The target is a bacterial protein annotated as S23 ribosomal protein.

Target sequence: MVTRYQELKVWQKSIDLIEQIYVIVNKFPKTETFSLVDQLKRSAVSIASNIAEWSERWTKKENIHFLYIAKWSAAELETQLIISERLRFMSKDDFTIIHATILEVLKMLSSYISYHKTHS

The binder is a 64-residue minibinder that starts from this sequence: DDSILDAIKNIRRLTKFSKDGIYYLLVFYADDDGNPRAAFFELDTKEELEKKYEKADKKRLANQ

Folding the sequences together gives this model.
């Protein structure tokens, strides 16, 4: 039975993450961090986009590739956020909230990758 | 003096930014095992940043 990707908790959390990123980057100094803000947004959107691609191709042998791309994008986003907090573009409190969302997404991606490897 | 950058083979993404007159280049790459890695450079001037960015971008495009 194929589940619509919009019903998946991992997709819903990845959308929450995008919303959190778009809110927090409004606090960044625009002229100094334009490229970083652009990359934060791109990394966050890439997670959701690749989860949707994977979900639409659940039964195909090659669709695990999209889960790995989503996981790479999440690692990039996590690194960008760590740097952003250390350079004080964002508060530690804001970082803690968004980072918890990233870790939830990473846990779910890892579980789906593991399931894929044992049931393909 | 670009020994770290010279050693990086598979650049995936480049991000440049600044804060308070300090310039930063963030390089995401895959190591020899295919694992995601990051290199983070701190530079004193915009000219140094743009030079290092240009070198990294040429390396990234050459690997495509």
């Amino acid at each position: 039975m194929v589940t619509r990707y919009q019903e998946l908790k991992v997709w819903q959390k990845s959308i929450d993450l995008i919303e959190q990123i778009y809110v927090i980057v409004n606090k960044f100094p625009k002229t100094e961090t334009f490229s970083l803000v652009d990359q934060l947004k791109r990394s966050a959107v890439s997670i959701a986009s690749n989860i949707a691609e994977w979900s639409e191709r659940w039964t195909k042998k090659e669709n695990i590739h999209f889960l790995y791309i989503a996981k790479w994008s999440a690692a990039e986003l996590e690194t960008q956020l760590i740097i952003s907090e250390r350079l004080r573009f964002m508060s530690k409190d804001d970082f803690t909230i968004i980072h918890a969302t990233i870790l939830e997404v990473l846990k779910m991606l890892s579980s789906y990758i593991s399931y894929h490897k044992t049931h393909s | 003096d670009d020994s770290i950058l010279d050693a990086i083979k598979n650049i995936r993404r480049l991000t440049k930014f600044s804060k308070d007159g300090i310039y930063y280049l963030l390089v995401f790459y895959a190591d020899d095992d295919g694992n995601p890695r990051a290199a983070f450079f701190e530079l004193d001037t915009k000219e140094e940043l743009e030079k290092k960015y240009e070198k990294a971008d040429k390396k990234r495009l050459a690997n495509q």

The site is mostly helical. It includes the target's nonpolar Leu36, Trp72, Ile83 and Leu87, its polar Glu32, Ser35, Gln39, Glu76, Thr79 and Gln80, and a loop bearing Arg88 and Phe89. The binder faces it with three strands.

All structures and outcomes here are computed, so every change in binding is a prediction rather than a measurement. Each candidate carries one binder mutation and is compared with the baseline, the best design so far.

## Candidate 1: S18N

The binder's Ser18, on the first strand, forms a backbone-to-backbone hydrogen bond with the target's Glu32. Does the binder bind better with S18N?

Prediction: No, worse. No reliable bound structure emerges. Asparagine could in principle make the same backbone bond, so its larger side chain may be disturbing the local fit.

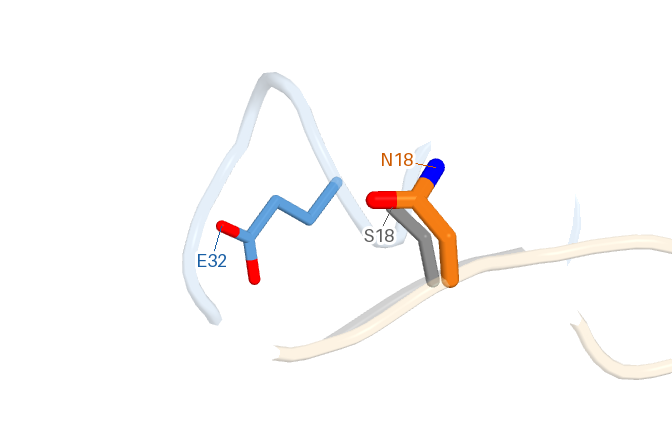
S18N beside the target's Glu32, with the old side chain gray, the new one orange and target residues blue. Dashes in these pictures mark polar contacts in a single prediction; the discussion ignores those that don't recur across predictions.

## Candidate 2: N35K

Asn35, on the binder's third strand, only grazes the target's Trp72. What does N35K do to binding?

Prediction: It leaves binding about the same. Lysine also just brushes Trp72, and its added length and charge seem to find no use. The baseline keeps Asn35.

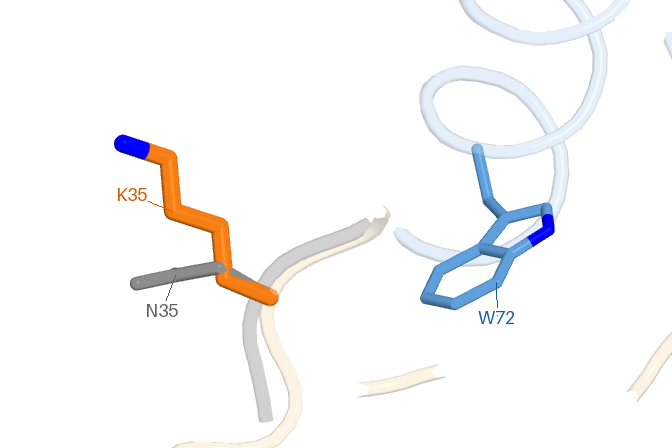
N35K near the target's Trp72.

## Candidate 3: F40L

Phe40, also on the binder's third strand, rests against the target's Ile83. Is binding lost with F40L?

Prediction: No, it is gained, and F40L enters the baseline. Leucine still meets Ile83. The contacts do not explain the gain, though a smaller, flexible hydrophobic side chain may fit more easily than a ring.

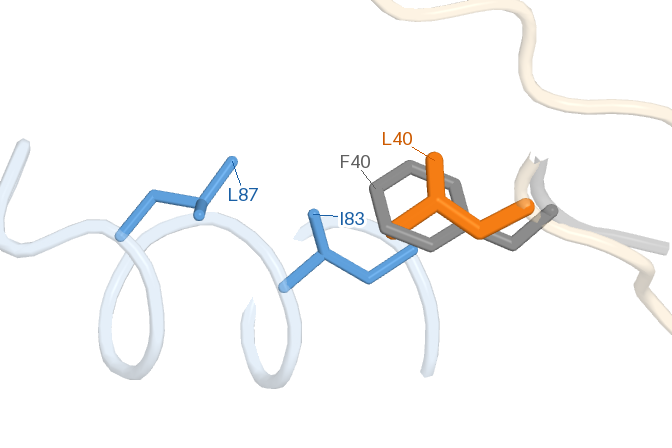
F40L with the target's Ile83 and Leu87.

## Candidate 4: S18H

The binder's Ser18 pairs with the target's Glu32 through the backbone. Does S18H improve binding?

Prediction: No, it weakens it. Histidine keeps the pairing and leans against Glu32, but the binder's Asp20 loses its backbone hydrogen bond to that residue, and the binder's Phe17 leaves the target's Ile83. The ring probably shifts its neighbors out of place.

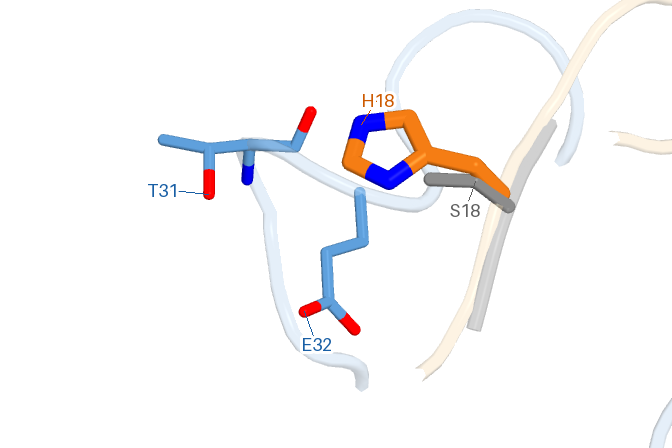
S18H with the target's Thr31 and Glu32.

## Candidate 5: T15V

Thr15, on the binder's first strand, lies against the target's Ser35, Leu36 and Gln39. How does T15V affect binding?

Prediction: It enhances binding, and T15V is carried forward. Valine touches the same residues, although the binder's Arg13 loses its hydrogen bond to the target's Gln39 and the binder's Pro36 loses contact with the target's Ala75. Swapping a hydroxyl for a methyl preserves the branched shape and likely suits the target's nonpolar Leu36.

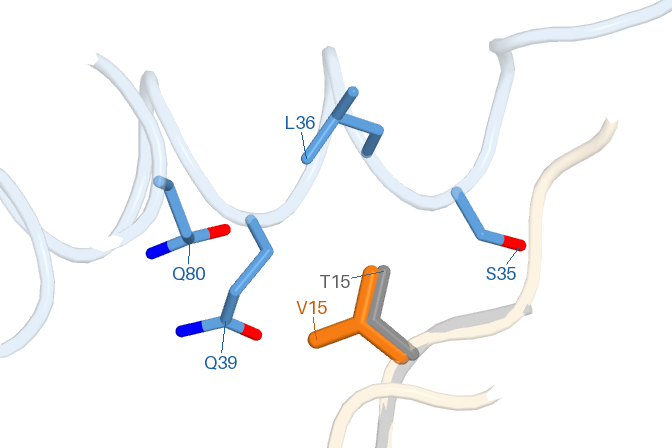
T15V among the target's Ser35, Leu36, Gln39 and Gln80.

## Candidate 6: K19H

Lys19, on the binder's first strand, hydrogen-bonds to the backbone of the target's Leu87 and lies along Leu87 and Phe89. Is binding lost with K19H?

Prediction: Yes, binding declines. Histidine touches the target's Pro29 and Phe89 but misses Leu87, probably for lack of reach, and the binder's Phe17 leaves the target's Ile83. New hydrogen bonds from the binder's Lys16 and Ser18 to the target's Ser35 and Glu32, respectively, do not compensate.

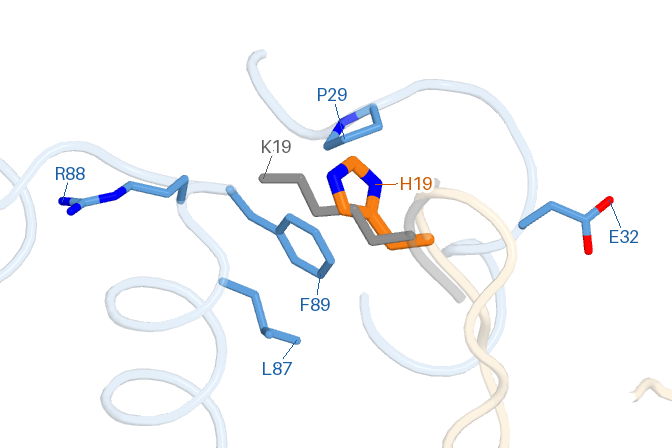
K19H with the target's Pro29, Glu32, Leu87, Arg88 and Phe89.

## Candidate 7: A30V

Ala30, on the binder's second strand, sits against the target's Trp72. Does the binder bind better with A30V?

Prediction: No, worse. Valine makes no consistent contact with the target, and the binder's Lys19 no longer lies against the target's Leu87. A lone methyl group may be all that fits comfortably beside the tryptophan ring.

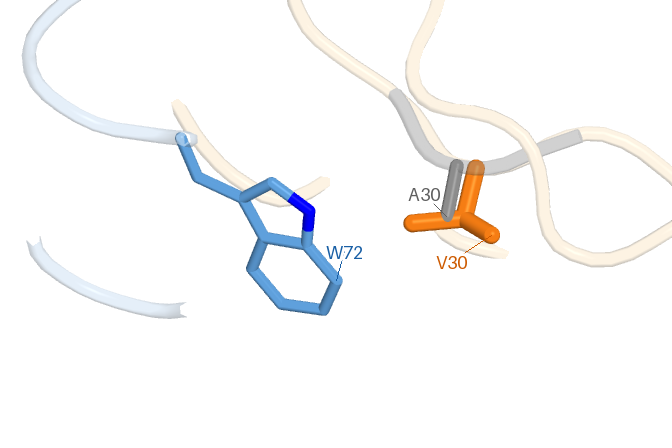
A30V next to the target's Trp72.

## Candidate 8: K19F

The binder's Lys19 contacts the target's Phe89 and donates a hydrogen bond to the backbone of Leu87. What does K19F do to binding?

Prediction: It impairs binding severely. Phenylalanine meets the target's Pro29 and Phe89 and forms a backbone hydrogen bond to Glu32, but its ring has no donor for Leu87. The binder's Phe17 again leaves the target's Ile83. Nonpolar contact appears to be a poor substitute for lysine's bond.

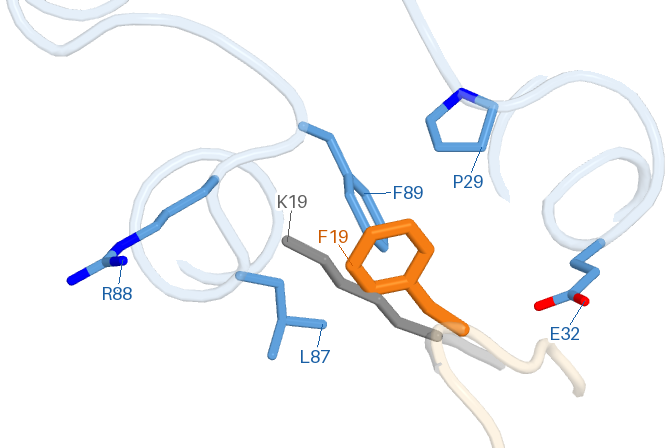
K19F with the target's Pro29, Glu32, Leu87, Arg88 and Phe89.

## Candidate 9: F28R

Phe28, on the binder's second strand, covers the target's Glu76, Thr79 and Gln80. Is binding lost with F28R?

Prediction: Yes, binding declines sharply, and the binder finds no dependable placement. Although arginine could pair with Glu76, this stretch of helix seems to prefer a broad nonpolar face to a flexible, charged chain.

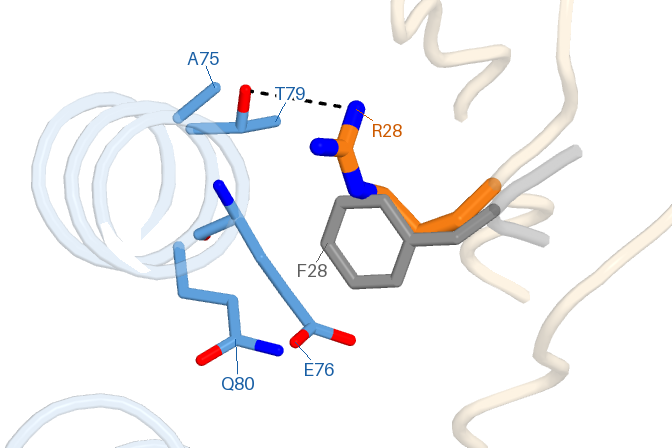
F28R opposite the target's Ala75, Glu76, Thr79 and Gln80.

## Candidate 10: L26H

Leu26, on the binder's second strand, nestles against the target's Ile83. Does L26H give better binding?

Prediction: No, far worse. The modelled complex is too uncertain to show new contacts. Isoleucine's side chain offers no hydrogen-bonding partner, so burying a polar ring against it is likely to be costly.

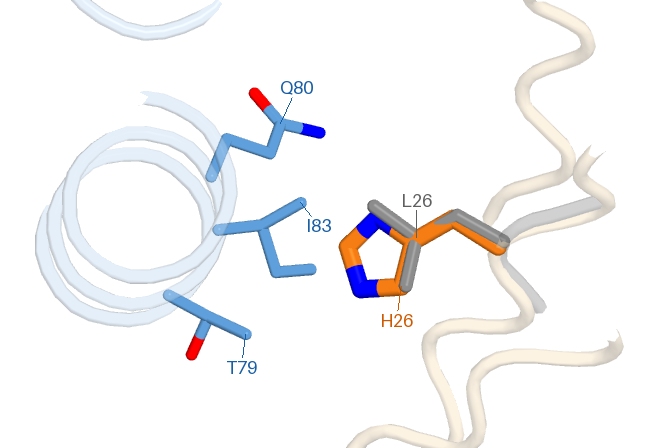
L26H with the target's Thr79, Gln80 and Ile83.

## Candidate 11: S18K

The binder's Ser18 is held to the target's acidic Glu32 by a backbone hydrogen bond. How does S18K affect binding?

Prediction: It impairs binding. The backbone bond survives, but no salt bridge forms. Lysine and the binder's Tyr23 reach the target's Phe34, and the binder's Lys16 bonds to the target's Ser35. Meanwhile, the binder's Lys19 loses its hydrogen bond to the target's Leu87. Together with asparagine and histidine, this suggests that larger side chains at position 18 unsettle the strand.

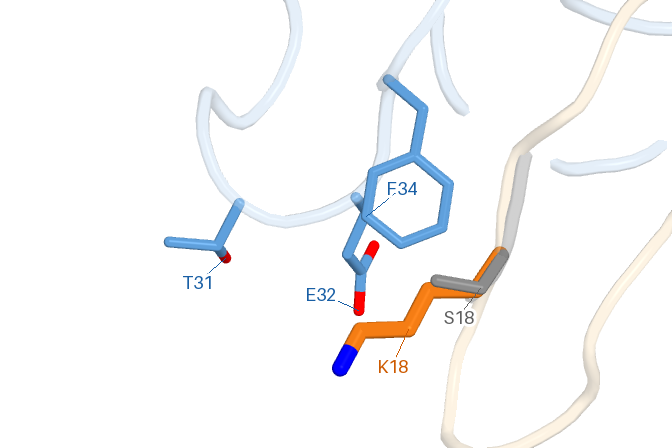
S18K with the target's Thr31, Glu32 and Phe34.

## Candidate 12: K19N

The binder's Lys19 extends past the target's Phe89 to bond with the backbone of Leu87. Is binding lost with K19N?

Prediction: Yes, binding weakens. Asparagine settles against the target's Pro29 and Phe89, and the binder's Phe17 loses the target's Ile83. An amide can donate hydrogen bonds, but this one is probably too short to reach Leu87.

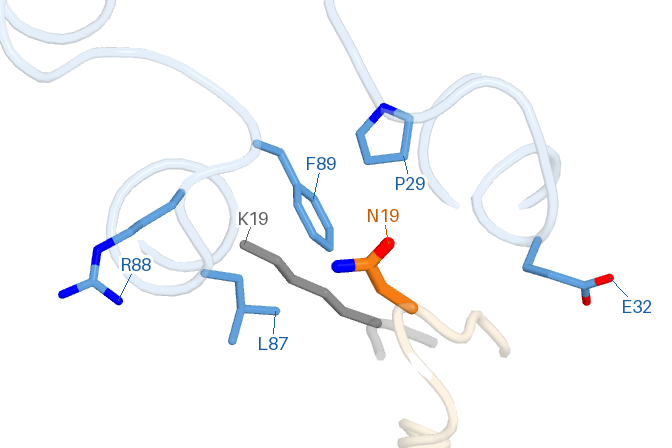
K19N with the target's Pro29, Glu32, Leu87, Arg88 and Phe89.

## Candidate 13: K19R

The binder's Lys19 touches the target's Leu87 and Phe89, with a hydrogen bond to the Leu87 backbone. Does the binder bind better with K19R?

Prediction: No, about the same, so lysine stays. Arginine keeps the Leu87 bond and the Phe89 contact, and also bonds to the backbone of the target's Arg88. Length and a positively charged donor tip, which histidine, phenylalanine and asparagine do not combine, seem to be what this position needs.

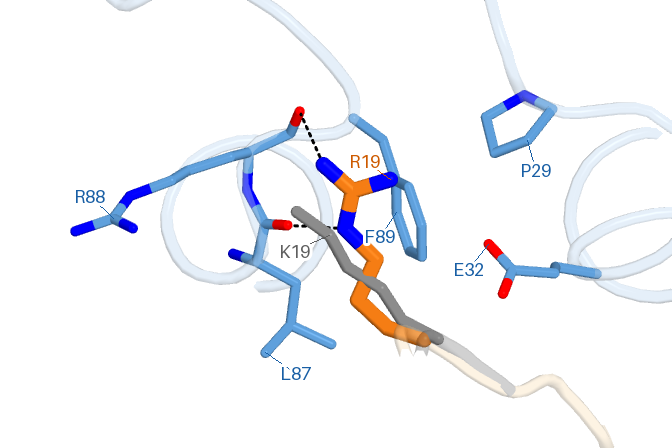
K19R with the target's Pro29, Glu32, Leu87, Arg88 and Phe89.

## Candidate 14: L40I

In the current baseline, the binder's Leu40 makes only glancing contact with the target's Ile83. What does L40I do to binding?

Prediction: It impairs binding. Isoleucine engages Ile83 more fully, yet the binder's Lys19 no longer rests on the target's Leu87. Since phenylalanine also touches Ile83 and trails leucine, shape may matter more here than the amount of contact.

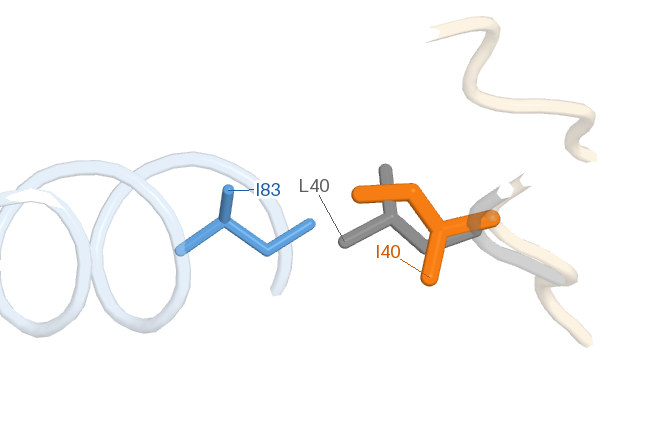
L40I beside the target's Ile83.

## Candidate 15: F28V

The ring of the binder's Phe28 spans the target's Glu76, Thr79 and Gln80. Is binding lost with F28V?

Prediction: Yes, binding falls steeply. Valine reaches only Glu76, while the binder's Phe17 and Lys19 lose their packing against the target's Ile83 and Leu87, respectively. Arginine has size and valine is nonpolar, but this position appears to need both properties together.

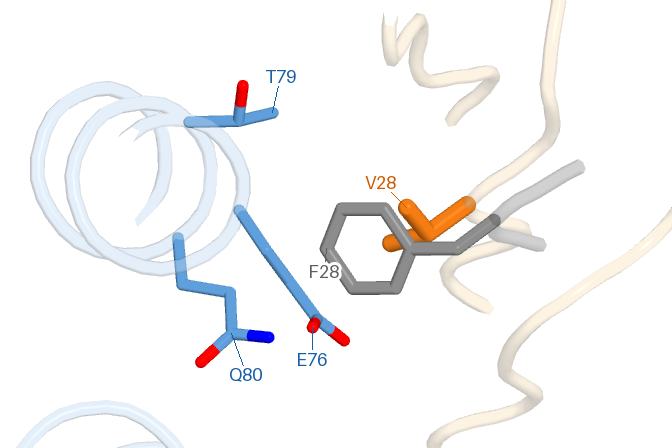
F28V opposite the target's Glu76, Thr79 and Gln80.

## Candidate 16: P36L

Pro36, on the binder's third strand, touches the target's Trp72. Does the binder bind better with P36L?

Prediction: Yes, better, and P36L joins the baseline. Leucine keeps Trp72 and extends to the target's Ala75 and Glu76. It probably fills space that proline leaves open, and its backbone amide hydrogen may also suit a strand better.

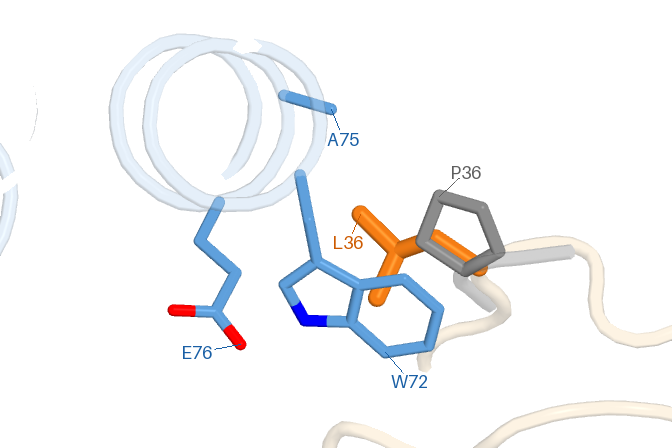
P36L with the target's Trp72, Ala75 and Glu76.

## Candidate 17: V15M

The binder's Val15 now sits against the target's Leu36 and Gln39. How does V15M affect binding?

Prediction: It impairs binding greatly, leaving no trustworthy bound arrangement. Methionine is also nonpolar, but it is longer and unbranched, and may not fit a space that accepts threonine and valine.

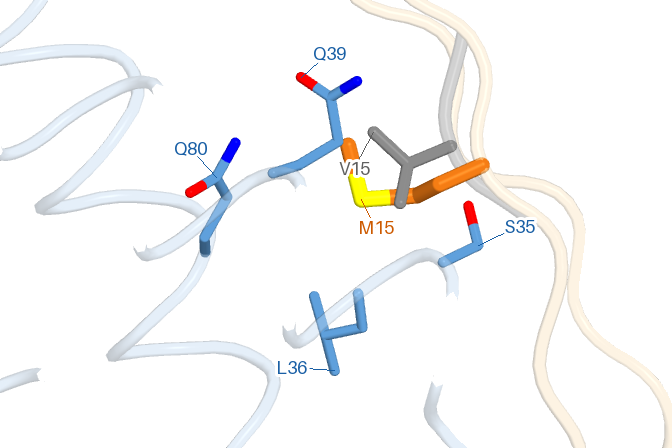
V15M among the target's Ser35, Leu36, Gln39 and Gln80.

## Candidate 18: V15L

The binder's Val15 contacts the target's Leu36 and Gln39 with a side chain one carbon smaller than leucine's. Is binding lost with V15L?

Prediction: Yes, binding drops sharply. Leucine touches the same residues, and the binder's Lys16 gains a backbone hydrogen bond to the target's Ser35, so the contacts do not explain the drop. A need for a compact side chain branched next to the backbone would fit every variant at this position.

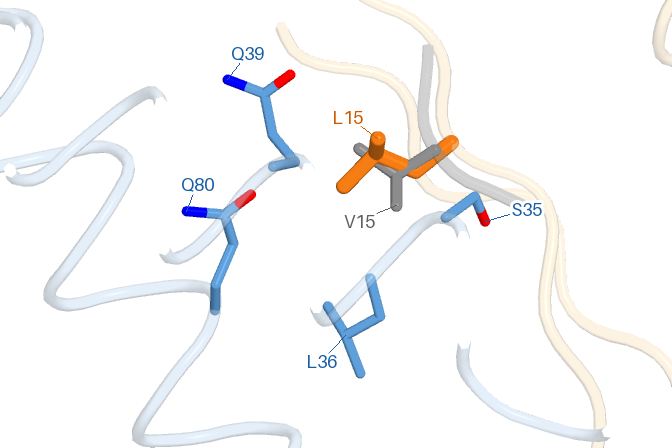
V15L among the target's Ser35, Leu36, Gln39 and Gln80.

## Candidate 19: R37Q

Arg37, on the binder's third strand, has no lasting contact with the target. Does R37Q improve binding?

Prediction: No, it stays about the same. Glutamine also remains clear of the target, which is probably why removing the charge matters little. The baseline keeps Arg37.

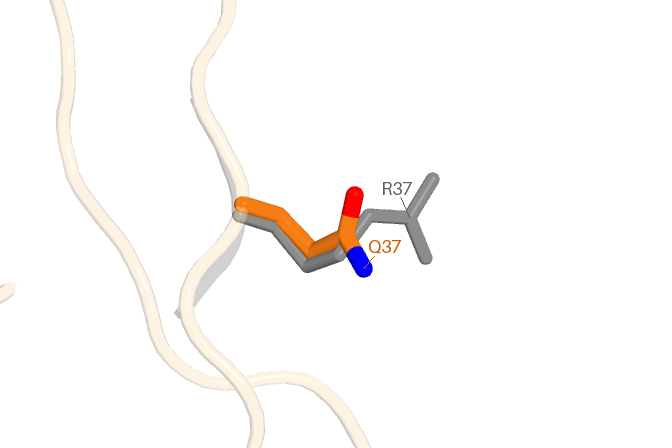
R37Q, with no target residue close enough to be drawn.

## The final design

The best design is candidate 16, which combines F40L, T15V and P36L. It is predicted to bind far better than the starting design, and its interface is modelled with confidence.

Final sequence: DDSILDAIKNIRRLVKFSKDGIYYLLVFYADDDGNLRAALFELDTKEELEKKYEKADKKRLANQ

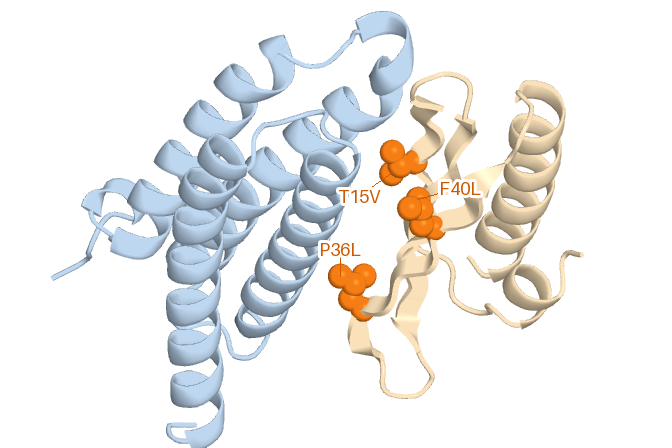
The whole final complex, with the target pale blue, the binder pale orange and the side chains that differ from the start as orange spheres.

## What this target wants

The predictions favor closely fitted nonpolar side chains across the target's helices. On the binder, that means a compact valine at 15 against the target's Leu36 and Gln39, a broad phenylalanine at 28 over Glu76, Thr79 and Gln80, and leucines at 26 and 40 beside Ile83. The target's Trp72 is best served by a small alanine at binder position 30 and a leucine at 36, which also reaches Ala75 and Glu76.

Among polar contacts, they favor a small serine at 18, whose backbone pairs with the target's Glu32, and lysine or arginine at 19 to reach the backbone of the target's Leu87. The binder's Phe17, in the target's hydrophobic patch around Ile83, and its Arg13, salt-bridged to the target's Glu76, also contribute to the modelled interface, though neither is mutated here.

The changes to avoid are extra bulk at 15, 18 or 30, a polar residue at 26, a small or charged one at 28, a short or aromatic one at 19, and isoleucine or phenylalanine at 40. The polar swaps at 35 and 37 make little predicted difference.